A minibinder for a Streptococcus equi HAD family hydrolase

This site on a HAD family hydrolase from Streptococcus equi poses a mixed chemical problem: a strand edge offers backbone hydrogen bonds, the helices beside it expose hydrophobic side chains, and nearby loops carry charges. All structures and binding outcomes here are computed, and none comes from an experiment.

Target sequence: MFRYALDQAGVLARDAVYIGDRVDNDIIPAKALGMTAVRIHQGLAASSPDDRLYPSDVHISKLSDLLECF

Starting 94-residue minibinder: PPPFSLISSIELRRDGNYIYLNIFLRNGDITRARLRRRPDGTFELEIIENDSPNVEVTLVVDPEKDRVLLVIIERTDEGRRALIINLGRLFRRQ

Modelled complex:
Amino acid sequence: MFRYALDQAGVLARDAVYIGDRVDNDIIPAKALGMTAVRIHQGLAASSPDDRLYPSDVHISKLSDLLECF
Amino acid sequence: PPPFSLISSIELRRDGNYIYLNIFLRNGDITRARLRRRPDGTFELEIIENDSPNVEVTLVVDPEKDRVLLVIIERTDEGRRALIINLGRLFRRQ
């Protein structure tokens, strides 16, 4: 699914920044493909710790913080 | 990775079955889009305003329907970069 998105966008993984809120559904697969992975901590749910092998590159609390990192 | 050179900020706002996307560029240009889930479960993206030829917005929908990716593409002299945002939480039922 992520490779399909990269192909549709016409970019290599290293030229993509992926934003998601879950370690196992978002961060791990994005990092495994070579994308920069941003974890967004929106809402009230407690968040799991980052994976040791595929940690988030950046943590933000709201989407407006994203472009300050890039 | 290198910074995004054109895009300065992004806003997403959910209003019922719609999600509104505003992309603000550093030069003052704006791209506005609206996303809607149709009654049959498919999704549509409508570009409301796009001042810049160098910004592109599209959707990638997971066949299992738990994941909708908003793909925002910036084109510069140095090539293409993408922001890929998982919108799944914004489409979860109450």
């Amino acid at each position: 699914m992520f490779r399909y998105a990269l192909d549709q966008a016409g970019v290599l993984a290293r030229d993509a920044v992926y934003i998601g809120d879950r370690v196992d559904n978002d961060i791990i697969p994005a990092k495994a493909l070579g994308m920069t992975a941003v974890r967004i901590h929106q809402g009230l749910a407690a968040s799991s710790p980052d994976d040791r092998l595929y940690p988030s590159d950046v943590h933000i609390s709201k989407l407006s913080d994203l472009l300050e990192c890039f | 990775p290198p910074p995004f050179s054109l895009i300065s900020s992004i806003e997403l706002r959910r209003d019922g079955n719609y999600i509104y996307l505003n992309i603000f560029l550093r030069n003052g240009d704006i791209t506005r889009a609206r996303l809607r889930r149709r009654p049959d479960g498919t999704f549509e993206l409508e570009i409301i305003e796009n001042d810049s030829p160098n910004v592109e917005v599209t959707l990638v929908v997971d066949p299992e329907k738990d994941r909708v990716l908003l793909v925002i593409i910036e084109r510069t002299d140095e090539g293409r970069r993408a922001l890929i945002i998982n919108l799944g939480r914004l489409f979860r039922r109450q």

Binder Ala82, Ile84 and Asn86 pair their backbone with target Asp15, Val17 and Ile19. Binder Val60, Leu69 and Ile73 cover the target's N-terminal helix, while binder Phe4, Ile7, Ile10 and Leu12 cover its C-terminal helix. Each design applies swaps to the baseline, meaning the best binder so far.

The first design makes N50Q and L90F, at strand and loop positions with no steady target contact. According to the prediction, the pair makes the binder better at holding the target. Neither new residue makes steady contact either, but binder Arg92 gains a salt bridge to target Asp21 and lies against target Arg22, suggesting an indirect effect. Both swaps enter the baseline.

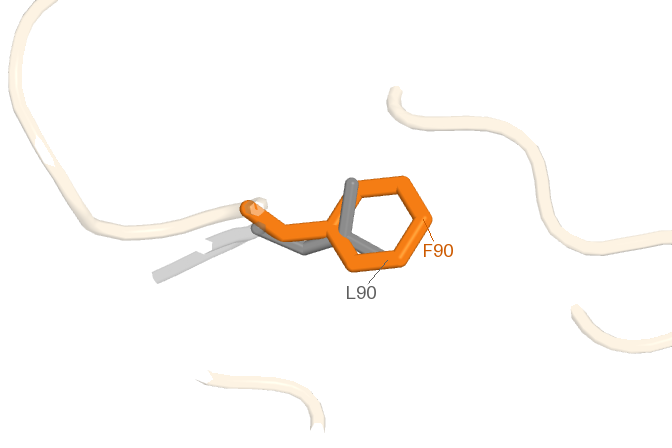
L90F, with no target residue near enough to draw; close-ups show old side chains in gray, new ones in orange and target residues in blue. These views use one predicted model apiece and draw its polar contacts as dashes; the text counts only contacts that most of the models share.

Next come S9K, L69Y and N86M. Binder Ser9 grazes target Leu67, Leu69 rests on target Met1, Phe2 and Tyr18, and Asn86 hydrogen-bonds to target Tyr18, Ile19 and Asp26. The set is predicted to be strongly unfavorable for binding. The tyrosine still finds contacts, but the methionine loses the hydrogen bonds, a plausible cost. The baseline stands.

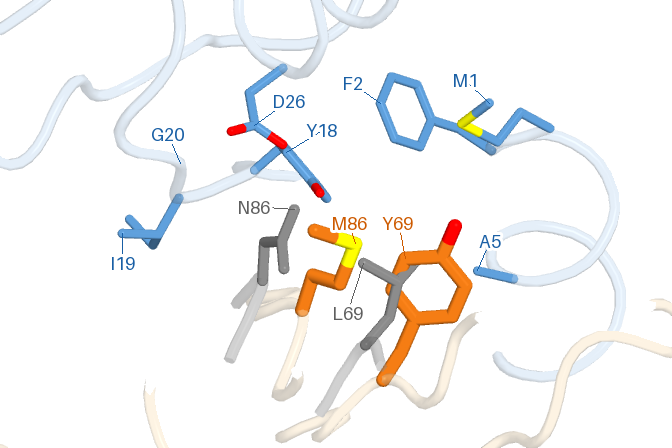
L69Y and N86M among target Phe2, Ala5, Tyr18, Ile19 and Asp26.

L12M, L83T and N86S change that same asparagine and two binder leucines: Leu12 on target Leu63, and Leu83 on target Val17 and Leu66. Following these swaps, the target is expected to be bound worse than by the baseline. Methionine keeps its contact, serine bonds to target Ile19 and Asp26 but not Tyr18, and threonine hardly reaches the target. Lost hydrophobic cover may contribute, and the swaps are dropped.

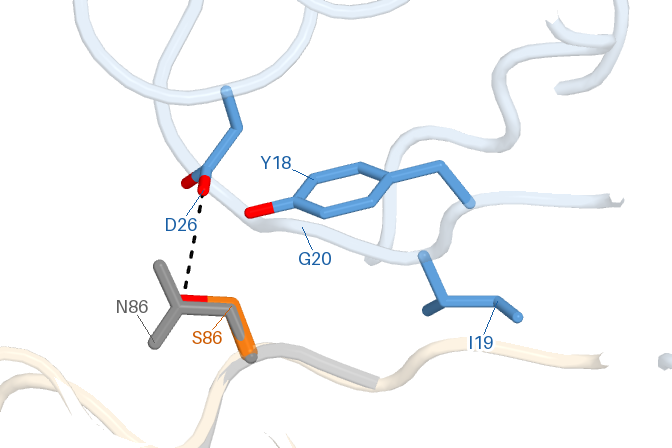
N86S beside target Tyr18, Ile19, Gly20 and Asp26.

I7V, S8G and I10F lie around target Leu67, which both isoleucines touch and the serine skims; binder Ile10 also meets target Leu63. The modelled interaction loses strength against the baseline, which stays. Phenylalanine adds target Leu66, but valine makes only faint contact and binder Ile85 loses target Leu63. The ring may displace its neighbors.

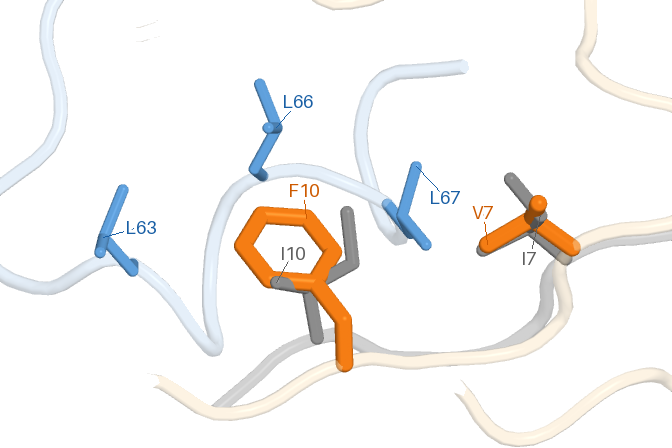
I10F and I7V against target Leu63, Leu66 and Leu67.

In L12Q, V61L and I73K, the old residues respectively touch target Leu63, brush target Met1 and sit on target Ala9. Predicted binding moves sharply downward, so none is kept. Lysine adds a hydrogen bond to the backbone of target Ala9, but glutamine scarcely meets target Leu63 and binder Phe4 loses target Phe70. A polar amide probably suits that leucine patch poorly.

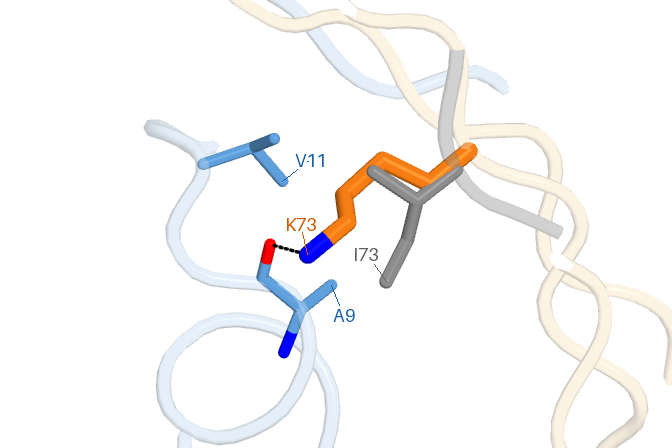
I73K near target Ala9 and Val11.

L69I and A82V alter the leucine on target Met1, Phe2 and Tyr18 and the paired-strand alanine against target Val11. According to the prediction, they make the binder far worse at holding the target, and both are discarded. No reliable bound arrangement emerges, so contacts cannot explain the result. Branching next to the backbone might crowd either position.

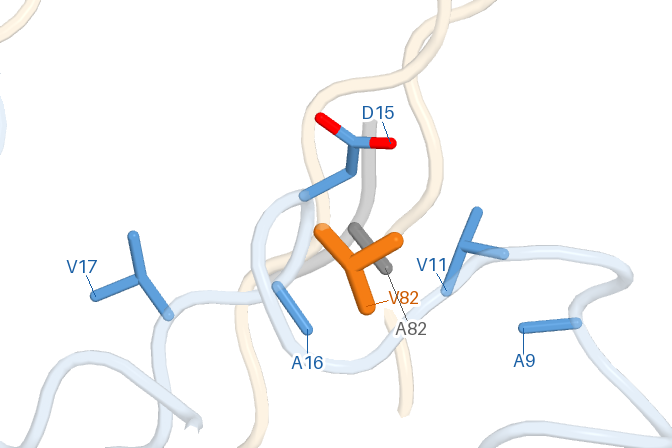
A82V laid onto the earlier design's pose, near target Val11, Asp15 and Val17.

Another design combines F4L, R81L and R92G. Binder Phe4 spans target Val17, Leu67 and Phe70, Arg81 grazes target Val11 and Asp15, and Arg92 pairs with target Asp21. The combination is computed to be highly unfavorable for binding. Binder Leu4 keeps only target Leu67, Leu81 stays marginal, and glycine removes the salt bridge. Either loss could matter, and the baseline remains.

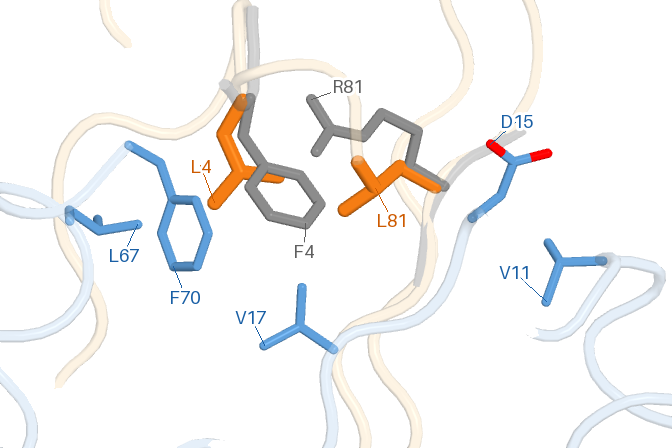
F4L and R81L with target Val11, Asp15, Val17, Leu67 and Phe70.

F4L returns with R67Q, which replaces an arginine lying along target Met1 and Phe2. After these swaps, the target is expected to be held less well than by the baseline, so neither carries forward. Leucine again reaches only target Leu67, and glutamine only target Met1. Both smaller side chains seem to leave hydrophobic surface uncovered.

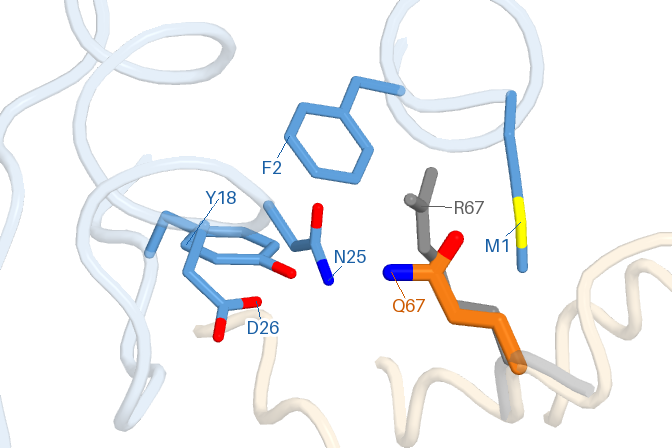
R67Q near target Met1, Phe2, Tyr18 and Asn25.

I10V and R92Q change the isoleucine on target Leu63 and Leu67 and the arginine paired with target Asp21. The variant's predicted interaction is much weaker than the baseline's, and it is set aside. Valine only skims the helix, and glutamine has no lasting contact. Both designs that replace binder Arg92 fare very poorly, which suggests its salt bridge matters, though neither isolates it.

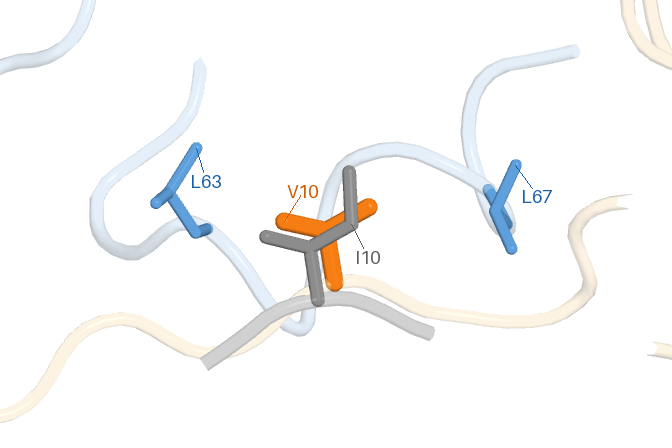
I10V beside target Leu63 and Leu67.

R80L and I85V replace an arginine that hydrogen-bonds to the backbone of target Ala9 and an isoleucine against target Ile19 and Leu63. The direction of predicted binding is steeply downward, leaving the baseline in place. The binder's placement is too uncertain to read contacts, although leucine's side chain cannot donate that bond and valine offers less packing surface.

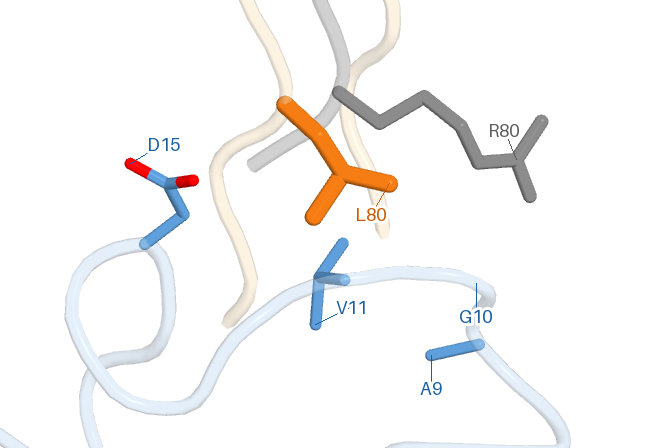
R80L overlaid on the earlier design's pose, near target Ala9, Gly10 and Val11.

L12M is now paired with R89N. Binder Leu12 touches target Leu63, while Arg89 lies on target Ile40 and hydrogen-bonds to target Gln42. The prediction has this binder holding the target less well, and it is not kept. Methionine preserves its contact, but asparagine merely brushes target Asp21 and Gln42, probably because it lacks arginine's reach.

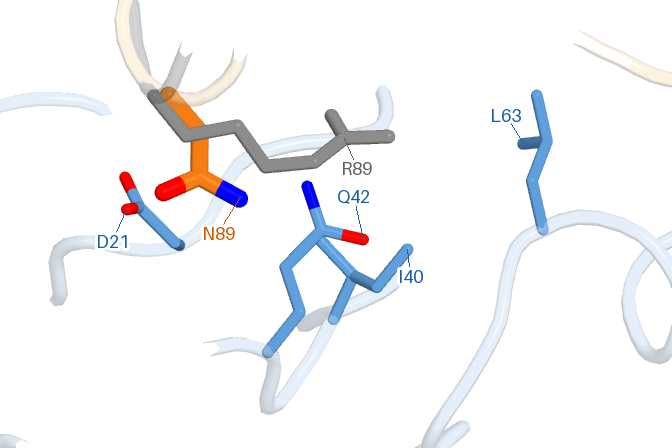
R89N with target Asp21, Ile40 and Gln42.

I84N and Q94L change the paired-strand isoleucine on target Tyr18 and the terminal glutamine on target Leu44. The pair is predicted to be very unfavorable for binding and is dropped. Asparagine retains the backbone pairing and ring contact, but the terminal contact and binder Arg92's salt bridge disappear. Burying an amide may be costly, even with its added bond to the backbone of target Val17.

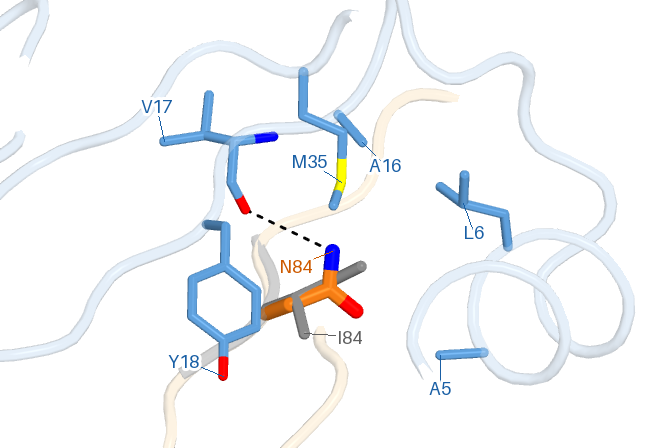
I84N among target Ala5, Leu6, Val17, Tyr18 and Met35.

L69I and R80I revisit the leucine on target Met1, Phe2 and Tyr18 and the arginine bonded to target Ala9. Following these swaps, the target is expected to be bound far worse than by the baseline, which is retained. There is no dependable pose to inspect. Every design with L69I or without binder Arg80 shares this result, so both changes are suspect.

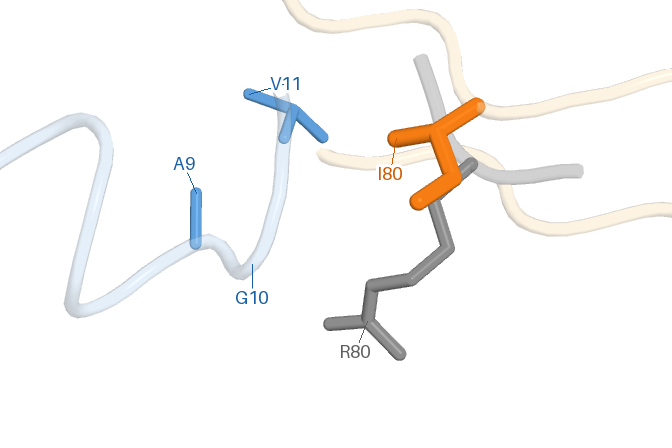
R80I placed on the earlier design's pose, beside target Ala9, Gly10 and Val11.

L21F, V60I and I73V come together. Binder Leu21 has no steady target contact, Val60 touches target Met1, Tyr4 and Ala5, and Ile73 touches target Ala9. The modelled interaction gains strength over the baseline. Binder Ile60 additionally reaches target Gln8, Val73 keeps its contact, and Phe21 stays off the interface. Binder Lys65 and Arg67 gain hydrogen bonds to target Asn25, and binder Asp66 forms a salt bridge with target Arg22. Fuller helix packing and these polar links may share the credit. All three swaps join the baseline.

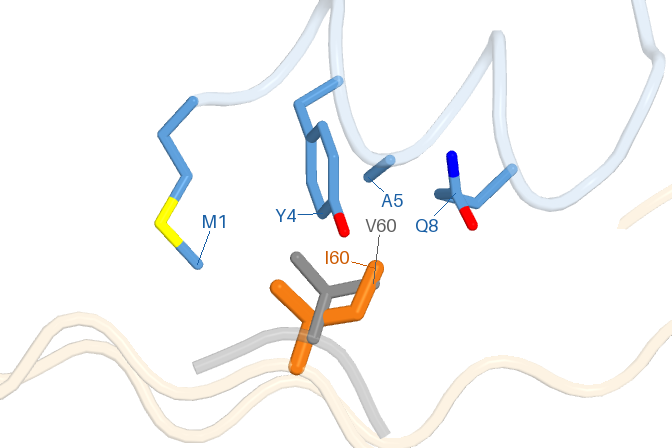
V60I against target Met1, Tyr4, Ala5 and Gln8.

S9R, K65T and R67L change the serine grazing target Leu67 and both residues bonded to target Asn25. Predicted binding moves in neither direction to any clear extent, so the baseline is unchanged. The new arginine and threonine make only glancing contact, while leucine still covers target Met1 and Phe2. The bonds to target Asn25 and binder Asp66's salt bridge vanish, suggesting they are dispensable.

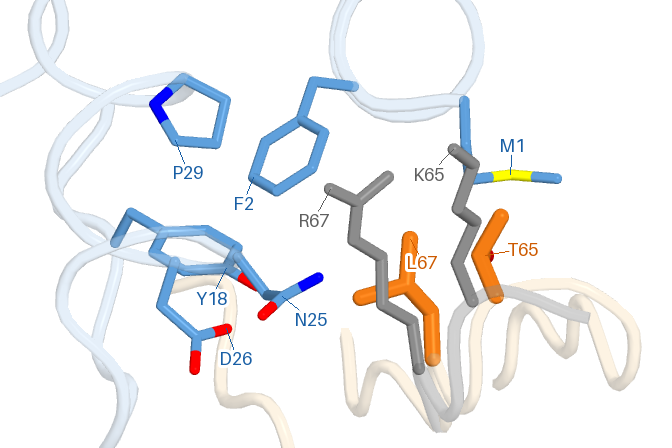
R67L and K65T near target Met1, Phe2 and Asn25.

S8M and R81E replace a serine skimming target Leu67 and an arginine now resting on target Asp15. According to the prediction, they make the binder worse at holding the target, and neither is adopted. Both new residues make little contact, and binder Phe4 loses target Phe70. The glutamate is plausibly repelled by target Asp15.

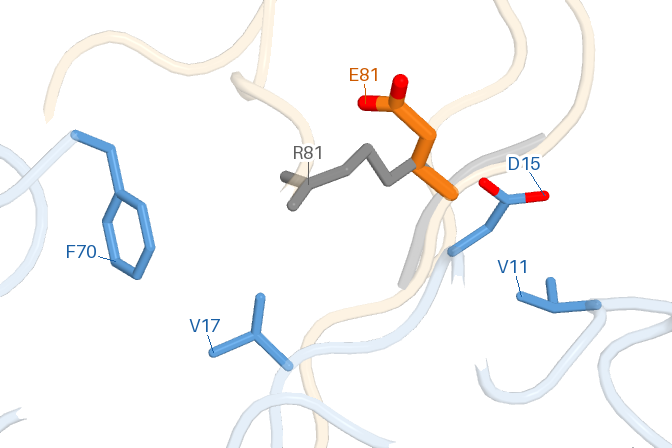
R81E with target Val11, Asp15, Val17 and Phe70.

The best design overall carries L21F, N50Q, V60I, I73V and L90F. It is predicted to bind far better than the start, with a confidently modelled interface.

Final sequence: PPPFSLISSIELRRDGNYIYFNIFLRNGDITRARLRRRPDGTFELEIIEQDSPNVEVTLIVDPEKDRVLLVIVERTDEGRRALIINLGRFFRRQ

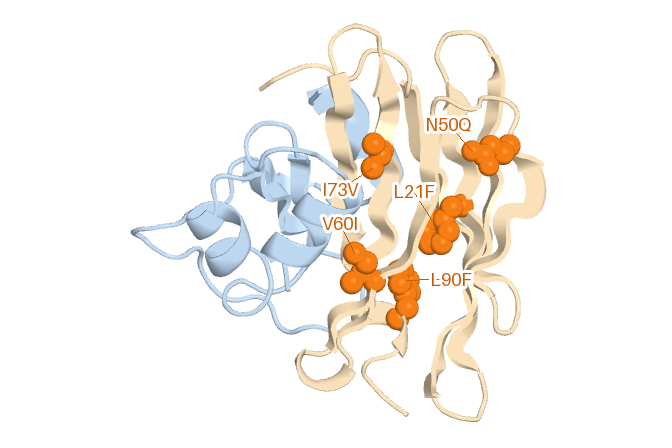
The final complex, with the target pale blue, the binder pale orange and side chains that differ from the start as orange spheres.

Because the swaps come in groups, preferences at single positions are inferences. The predictions favor a binder strand paired with the target's edge, with a small alanine at 82, hydrophobic side chains at 83 to 85 and a hydrogen-bonding asparagine at 86. They favor covering one target helix with binder Phe4, Ile7, Ile10 and Leu12, and the other with binder Ile60, Leu69 and Val73, while either arginine or leucine appears to serve at 67. Around the rim, they favor binder arginines at 80, 81, 89 and 92, facing target Ala9, Asp15, Gln42 and Asp21 respectively. They argue against polar swaps in the binder's hydrophobic patches, shorter side chains at 4, 10, 89 or 92, branching next to the backbone at 69 or 82, and a negative charge facing target Asp15.